Target, beta-lactamase HcpA from Morganellaceae: MYYDGKGVKQDYHQAFQWFTKAADKGDATAQGLLGFMYDNGEGVRQNKPLAKKWFGKSCDNGEQAGCTMYKRLNESGY

Starting binder, a 123-residue nanobody: EVQLLESGGGEVQPGGSLRLSCAASGFTFDYDLSSWYRQAPGKQREWVSVIGLFGGTYYAESVKGRFTISRDNAKNTLYLQMSSLRAEDTAVYYCVRSLFSSGPGQFRSETYWGQGTLVTVKP

A model of the two together, with the target as the first chain:
């Protein structure tokens, strides 16, 4: 797994699956991370409405960054 | 044992600049999510910025355009470049690293906070 772009981006898909499983179990940090991945289109195709949904879950589970990003996307019409 | 060493704080006049650093050691992880938070005296702690696994950067509205988060993976160090500082930026700034790893049968996440570094912007 490479954070700095070293190697190919195939590792994004495995990481995405791991984060999705954790997020489905209510891990607020994983939920926020999925929000950022969907918002930015990193490792997945960009999807702002889905990013907002994950940020909202992260916010509900205590992550302030999720609350901020949920509000931002909501105010932008997503 | 995970250790975060923050540095770069201090006093600065309005309009000034500072660069905060957060060097990490003792990590065993597949991925990390790195953030800065701050807490002004008597206020709730607030999120400032995050840099994602793939380098995407995000900022709280109050610092957007003035602060830049970055990460040097070779040095395992997180940075926050702060410019155009204002009195309302006065706070203790915390480096926050969230580790993601897989072990036998389980995906795990753990979050570590630095001790904090004081930034004072004169009125």
């Amino acid at each position: 797994m490479y954070y700095d772009g070293k190697g190919v981006k195939q590792d994004y898909h495995q990481a995405f699956q791991w984060f999705t499983k954790a997020a489905d179990k209510g891990d607020a940090t994983a939920q926020g991370l999925l929000g950022f991945m969907y918002d930015n289109g990193e490792g997945v195709r960009q999807n702002k409405p889905l990013a907002k949904k994950w940020f909202g879950k992260s916010c509900d589970n205590g992550e302030q960054a999720g609350c901020t990003m949920y509000k931002r996307l909501n105010e932008s019409g997503y | 044992e995970v250790q975060l060493l923050e540095s770069g704080g201090g006093e600065v006049q309005p309009g000034g600049s500072l660069r905060l650093s957060c060097a990490a050691s003792g990590f065993t992880f597949d991925y990390d999510l790195s953030s800065w938070y701050r807490q002004a005296p008597g206020k709730q702690r607030e999120w400032v910025s995050v840099i994602g696994l793939f380098g995407g950067t995000y900022y709280a509205e109050s610092v957007k355009g003035r602060f830049t988060i970055s990460r040097d993976n070779a040095k395992n160090t997180l940075y926050l470049q702060m410019s155009s500082l204002r009195a309302e930026d006065t706070a203790v700034y915390y480096c926050v690293r969230s580790l993601f790893s897989s072990g036998p049968g389980q995906f795990r996440s753990e979050t570590y906070w630095g001790q904090g570094t004081l930034v004072t912007v004169k009125p």

The site is largely helical. Target Trp18, Phe19, Leu33, Phe36 and Met37 form a hydrophobic surface under the binder's CDR loops, bordered by the acidic target loop residues Asp27 and Glu42. The binder's framework meets target Gln64, Ala65, Thr68 and Arg72. Numbering is sequential along each chain and follows no antibody scheme.

All structures and outcomes here are computed predictions, untested by experiment. Each variant is made from, and compared with, the best binder so far, called the working design. Substitutions always refer to the binder.

## Variant 1

F29I, F54L and F100Q replace three phenylalanines. Phe29 grazes target Tyr3, Phe54 rests against target Tyr12, Met37 and Glu42, and Phe100 covers target Phe19, Thr29 and Leu33. Relative to the working design, these substitutions seem to disfavor predicted complex formation and are dropped. No reliable pose emerges, possibly because aromatic packing is removed from two loops at once.

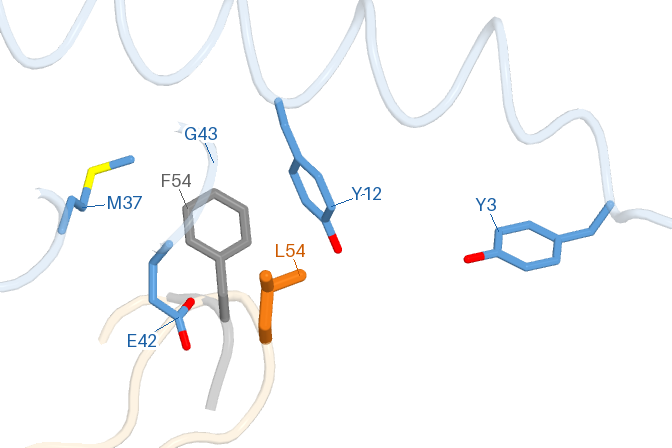
F54L beside target Tyr12, Met37 and Glu42, with the old side chain gray, the new one orange and target residues blue. Here and below, any dashes link polar atoms that lie close in one sampled model; the description keeps to bonds found in a majority of the models.

## Variant 2

S98V, F100T and S109F alter CDR3, where Ser98 brushes target Thr29, Phe100 covers target Phe19, Thr29 and Leu33, and Ser109 hydrogen-bonds to target Asp27. This binder is predicted to bind more weakly than the working design. It cannot be placed with confidence, so contacts offer no explanation.

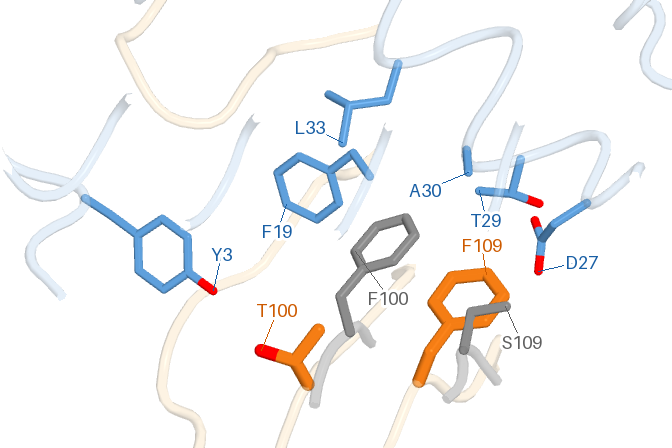
S109F and F100T, laid onto the earlier design's pose, near target Phe19, Asp27, Thr29 and Leu33.

## Variant 3

G52T and G56S add side chains to CDR2, alongside S109T. Gly52 has no steady contact, Gly56 grazes target Asn40, and Ser109 bonds to target Asp27. With these substitutions, the binder's hold is expected to tighten greatly, and the variant becomes the working design.

Thr52 and Ser56 both hydrogen-bond to target Glu42, with Thr52 also touching target Phe36 and Ser56 bonding to target Asn40. Thr109 trades its position's hydrogen bond for packing against target Thr29. Binder Tyr58 loses a bond to the target Phe36 backbone but reaches target Asp39. Supplying hydroxyl donors to the target carboxylate plausibly drives the gain, although no substitution is isolated.

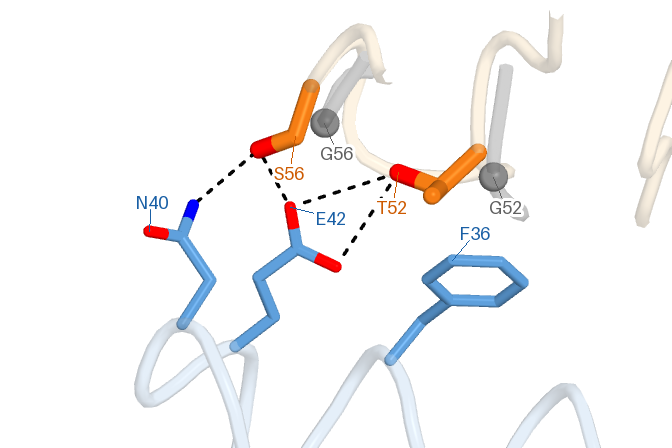
G56S and G52T beside target Phe36, Asn40 and Glu42.

## Variant 4

Y31K, L33F and T109F span CDR1 and CDR3. Tyr31 lies against target Tyr3, Ala15 and Phe19, while Thr109 contacts target Thr29, which binder Leu33 only brushes. In predicted binding, the advantage goes to the variant, which is carried forward.

Phe109 settles among target Phe19, Ala22, Asp27, Thr29, Ala30 and Leu33, and Phe33 meets target Phe19, Leu33 and Met37. Lys31 touches target Asp11, and binder Tyr37 gains a hydrogen bond to target Glu63. The new rings probably cover the hydrophobic surface more fully, even though binder Leu53 and Phe100 cede some contacts there.

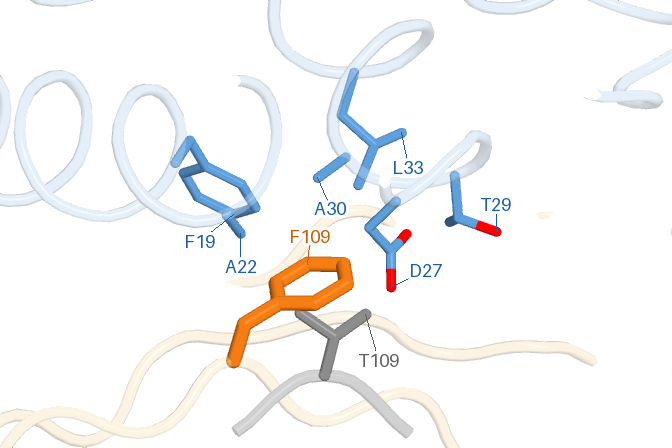
T109F among target Phe19, Ala22, Thr29, Ala30 and Leu33.

## Variant 5

F33Y and F109Y add hydroxyls to the rings on target Phe19 and Leu33, and T52R replaces a hydrogen-bond partner of target Glu42. The predicted effect on binding is strongly negative. No dependable pose is found. Buried hydroxyls or an oversized arginine could each be responsible.

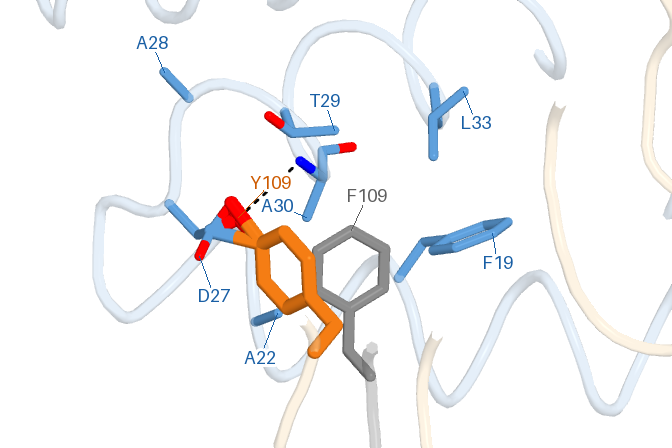
F109Y among target Phe19, Ala22, Asp27, Ala30 and Leu33.

## Variant 6

S56G, Y58F and S98M each remove a hydroxyl. Ser56 bonds to target Glu42, and Ser98 skims target Thr29 and Leu33. Tyr58 lies on target Phe36 and Met69 and bonds to target Asp39 and Asn40. Relative to the working design, the set seems to strongly disfavor the modelled complex.

Phe58 keeps the packing but not the hydrogen bonds, Gly56 bonds to target Glu42 through its backbone, and Met98 adds no contact. Binder Leu53 and Phe100 lose target Met37 and Trp18, respectively. The missing polar bonds likely contribute.

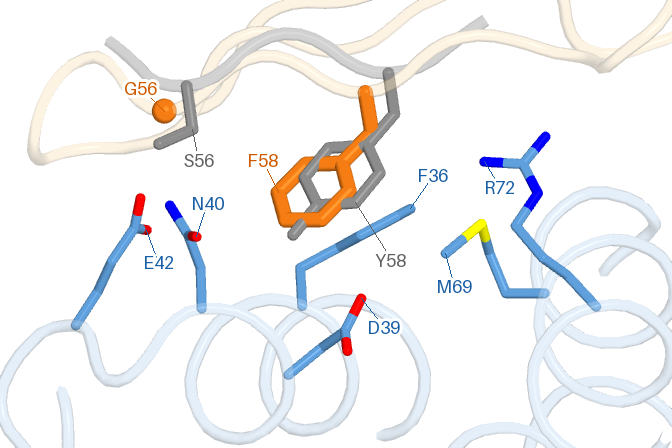
Y58F and S56G near target Phe36, Asp39, Asn40 and Glu42.

## Variant 7

T52P, L53P and F54G change a stretch that grips target Glu42 through side-chain and backbone hydrogen bonds. Leu53 also contacts target Tyr12 and Met37, and Phe54 target Met1 and Tyr12. This binder is predicted to bind far more weakly than the working design.

Pro52 touches target Phe36, Pro53 touches target Tyr12, and the Gly54 backbone bonds to target Tyr12 and Glu42. Proline has neither a hydroxyl nor an amide hydrogen, which probably leaves the carboxylate short of donors.

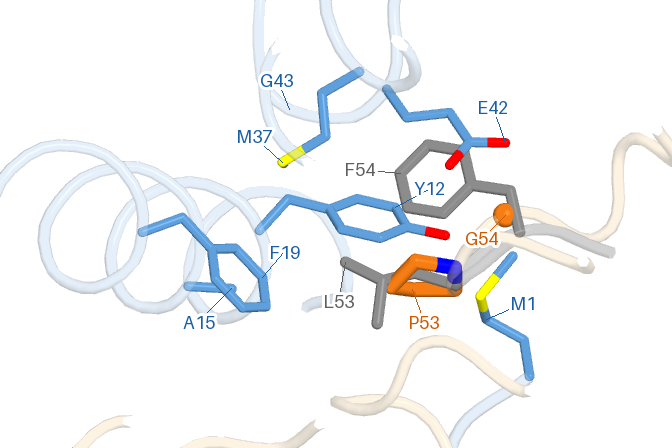
F54G and L53P near target Tyr12, Met37 and Glu42.

## Variant 8

T52G, S98I and R108S are combined. Thr52 bonds to target Glu42, Ser98 skims target Thr29 and Leu33, and Arg108 has no lasting contact. With all three present, the binder's hold is expected to loosen sharply. The pose is uncertain, so loss of the threonine's bond is only a possible cause.

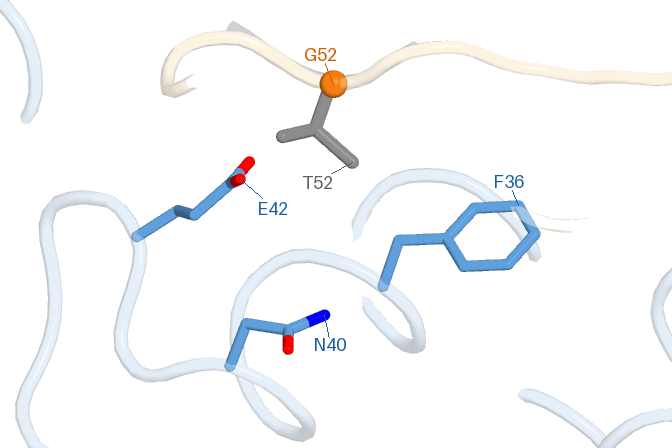
T52G beside target Phe36, Asn40 and Glu42.

## Variant 9

T52G again removes the hydroxyl facing target Glu42, now with G103R and E110S at positions lacking steady contacts. In predicted binding, the advantage stays with the working design.

Gly52 only grazes target Glu42, Arg103 and Ser110 remain unengaged, and binder Lys31, Leu53 and Phe109 shed some packing. A new backbone bond from Ser56 to target Glu42 apparently does not replace the threonine, though indirect effects from CDR3 remain possible.

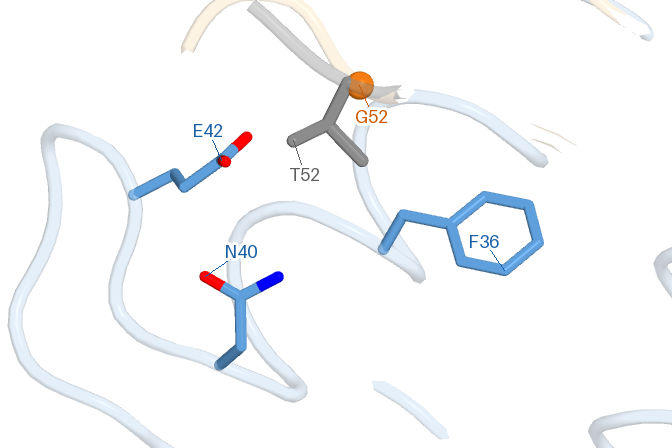
T52G with target Phe36, Asn40 and Glu42.

## Variant 10

F54N, Y58S and S98N introduce small polar residues. Phe54 touches target Met1, Tyr12 and Glu42, Tyr58 spans target Phe36, Asp39, Asn40 and Met69, and Ser98 is marginal. The computed effect on binding is strongly negative.

The binder shifts. Asn54 retains target Tyr12 and Glu42, and Asn98 reaches target Leu33, but Ser58 keeps only target Phe36. Serine is presumably too short to reproduce the tyrosine's packing and hydrogen bonds.

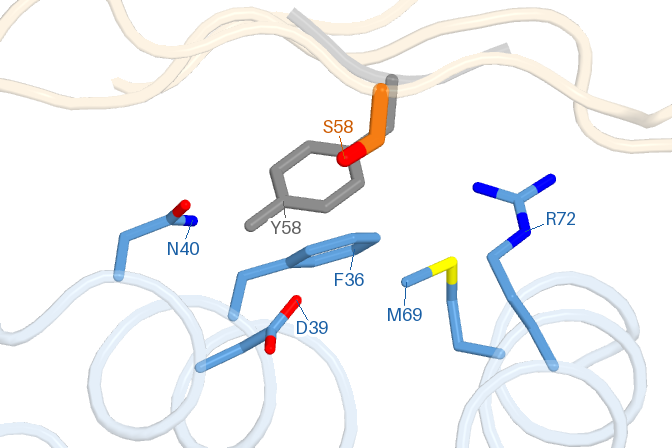
Y58S near target Phe36, Asp39, Asn40 and Met69.

## Variant 11

F54Y, Y58F and F109L alter the rings that lie against target Tyr12, Phe36 and Phe19, respectively. Relative to the working design, they seem to strongly disfavor predicted complex formation.

Tyr54 loses target Met1 and the backbone bond to target Glu42. Phe58 cannot bond to target Asp39 or Asn40, and Leu109 no longer reaches target Ala22, Asp27 or Leu33. Though each change is conservative, the losses probably accumulate.

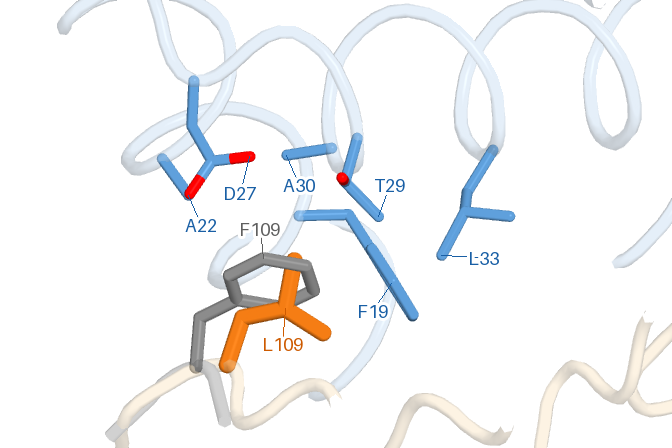
F109L among target Phe19, Ala22, Asp27 and Leu33.

## Variant 12

D30S, F54G and S56Y remove a charge and move an aromatic ring along CDR2. Asp30 has no steady contact, Phe54 touches target Met1, Tyr12 and Glu42, and Ser56 bonds to that glutamate. This binder is predicted to bind more strongly and becomes the working design.

Gly54 preserves the backbone bond to target Glu42, Tyr56 lies against target Asn40 and Glu42, and binder Phe100 regains target Phe19. Ser30 stays unengaged. The ring at 54 appears dispensable here, perhaps because packing at 56 compensates.

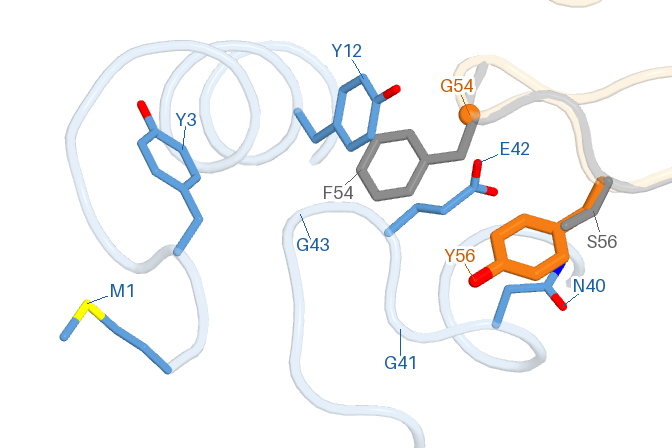
F54G and S56Y near target Tyr12, Asn40 and Glu42.

## Variant 13

F33L, Y56N and F109T replace two rings on target Phe19 and Leu33 and the tyrosine on target Asn40 and Glu42. With these substitutions, the binder's hold is expected to loosen.

The pose moves, and binder Leu33 touches only target Leu33. Asn56 and Thr109 hydrogen-bond to target Glu42 and Asp27, respectively, while Gly54 loses its backbone bond. The new polar contacts apparently do not repay the lost hydrophobic burial.

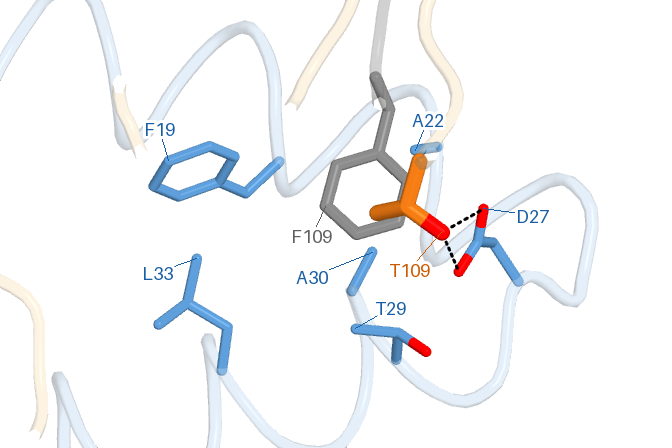
F109T among target Phe19, Asp27, Thr29 and Ala30.

## Variant 14

T52A, L53T and F100Y affect CDR2 and CDR3. Thr52 bonds to target Glu42, Leu53 contacts target Tyr12 and Met37, and Phe100 contacts target Trp18 and Phe19. In predicted binding, the working design has a large advantage.

Ala52 loses the hydrogen bond, and Thr53 exchanges hydrophobic packing for a bond to target Glu42. Tyr100 adds target Ala15 and a bond to the target Asp11 backbone, so the CDR2 losses seem the likelier cause.

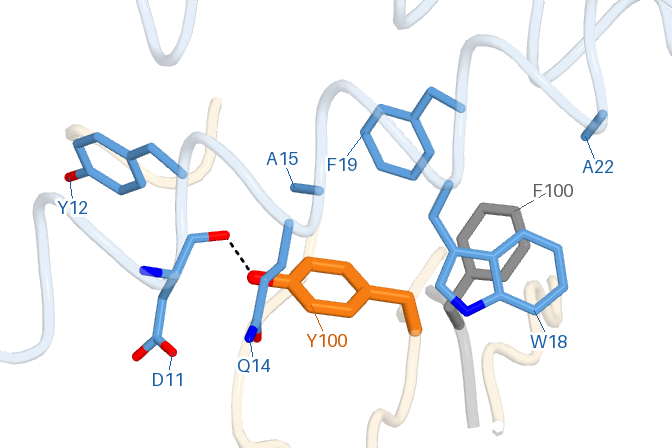
F100Y near target Asp11, Ala15, Trp18 and Phe19.

## Variant 15

T52G and Y56G remove side chains from around target Glu42, and F109R replaces the ring among target Phe19, Ala22, Ala30 and Leu33. The predicted effect on binding is strongly negative.

In a shifted pose, Arg109 forms a salt bridge with target Asp27 but leaves the hydrophobic residues, and the Leu53 and Gly56 backbones bond to target Glu42. These interactions seem poor substitutes for the lost side-chain contacts.

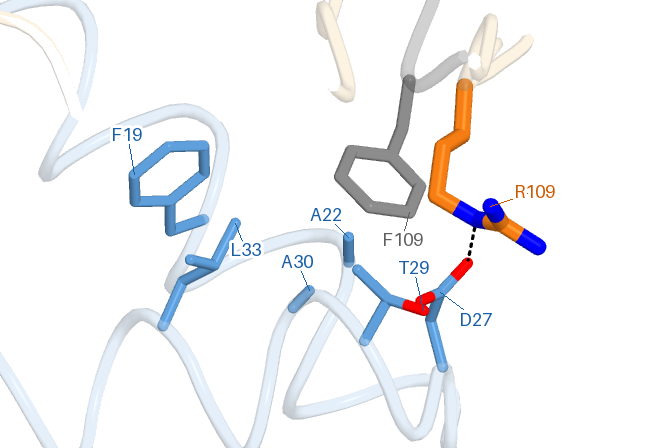
F109R among target Phe19, Asp27, Thr29 and Leu33.

## Variant 16

L53P, Y56S and S98V are combined. Leu53 rests on target Tyr12 and Met37, Tyr56 rests on target Asn40 and Glu42, and Ser98 skims target Thr29 and Leu33. Relative to the working design, the set seems to disfavor the modelled complex.

Pro53 and Ser56 make only glancing contacts. Val98 reaches target Leu33, but binder Phe109 loses it, so little seems to offset the thinner CDR2 packing.

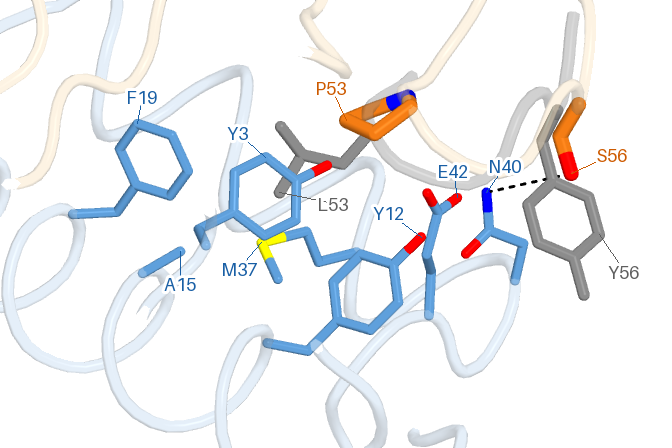
L53P and Y56S near target Tyr12, Met37, Asn40 and Glu42.

## Final design and target preferences

The best design overall is variant 12: EVQLLESGGGEVQPGGSLRLSCAASGFTFSKDFSSWYRQAPGKQREWVSVITLGGYTYYAESVKGRFTISRDNAKNTLYLQMSSLRAEDTAVYYCVRSLFSSGPGQFRFETYWGQGTLVTVKP

It differs from the start by D30S, Y31K, L33F, G52T, F54G, G56Y and S109F. Its interface is modelled with confidence, and its predicted binding is far better.

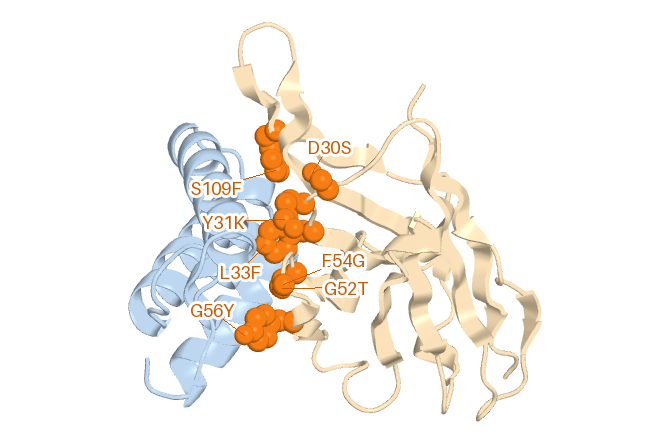
The final complex, with the target pale blue, the binder pale orange and side chains that differ from the start as orange spheres.

Because substitutions come in groups, preferences at single positions are inferences. On the hydrophobic surface around target Trp18, Phe19 and Leu33, the predictions favor phenylalanine at binder positions 33, 100 and 109, with leucine at 53 against target Tyr12 and Met37. Around target Glu42 they favor threonine at 52, an available backbone amide at 54 and, with glycine there, tyrosine at 56. Binder Tyr58 supplies both a ring for target Phe36 and Met69 and hydrogen bonds to target Asp39 and Asn40. Framework Tyr37, Trp47, Tyr59 and Glu61, never varied, engage the target between Glu63 and Arg72.

The predictions disfavor combinations that put proline at 52 or 53, replace Thr52 or Tyr58, or exchange Phe109 for a smaller, more polar or charged residue, even when a new hydrogen bond or salt bridge forms.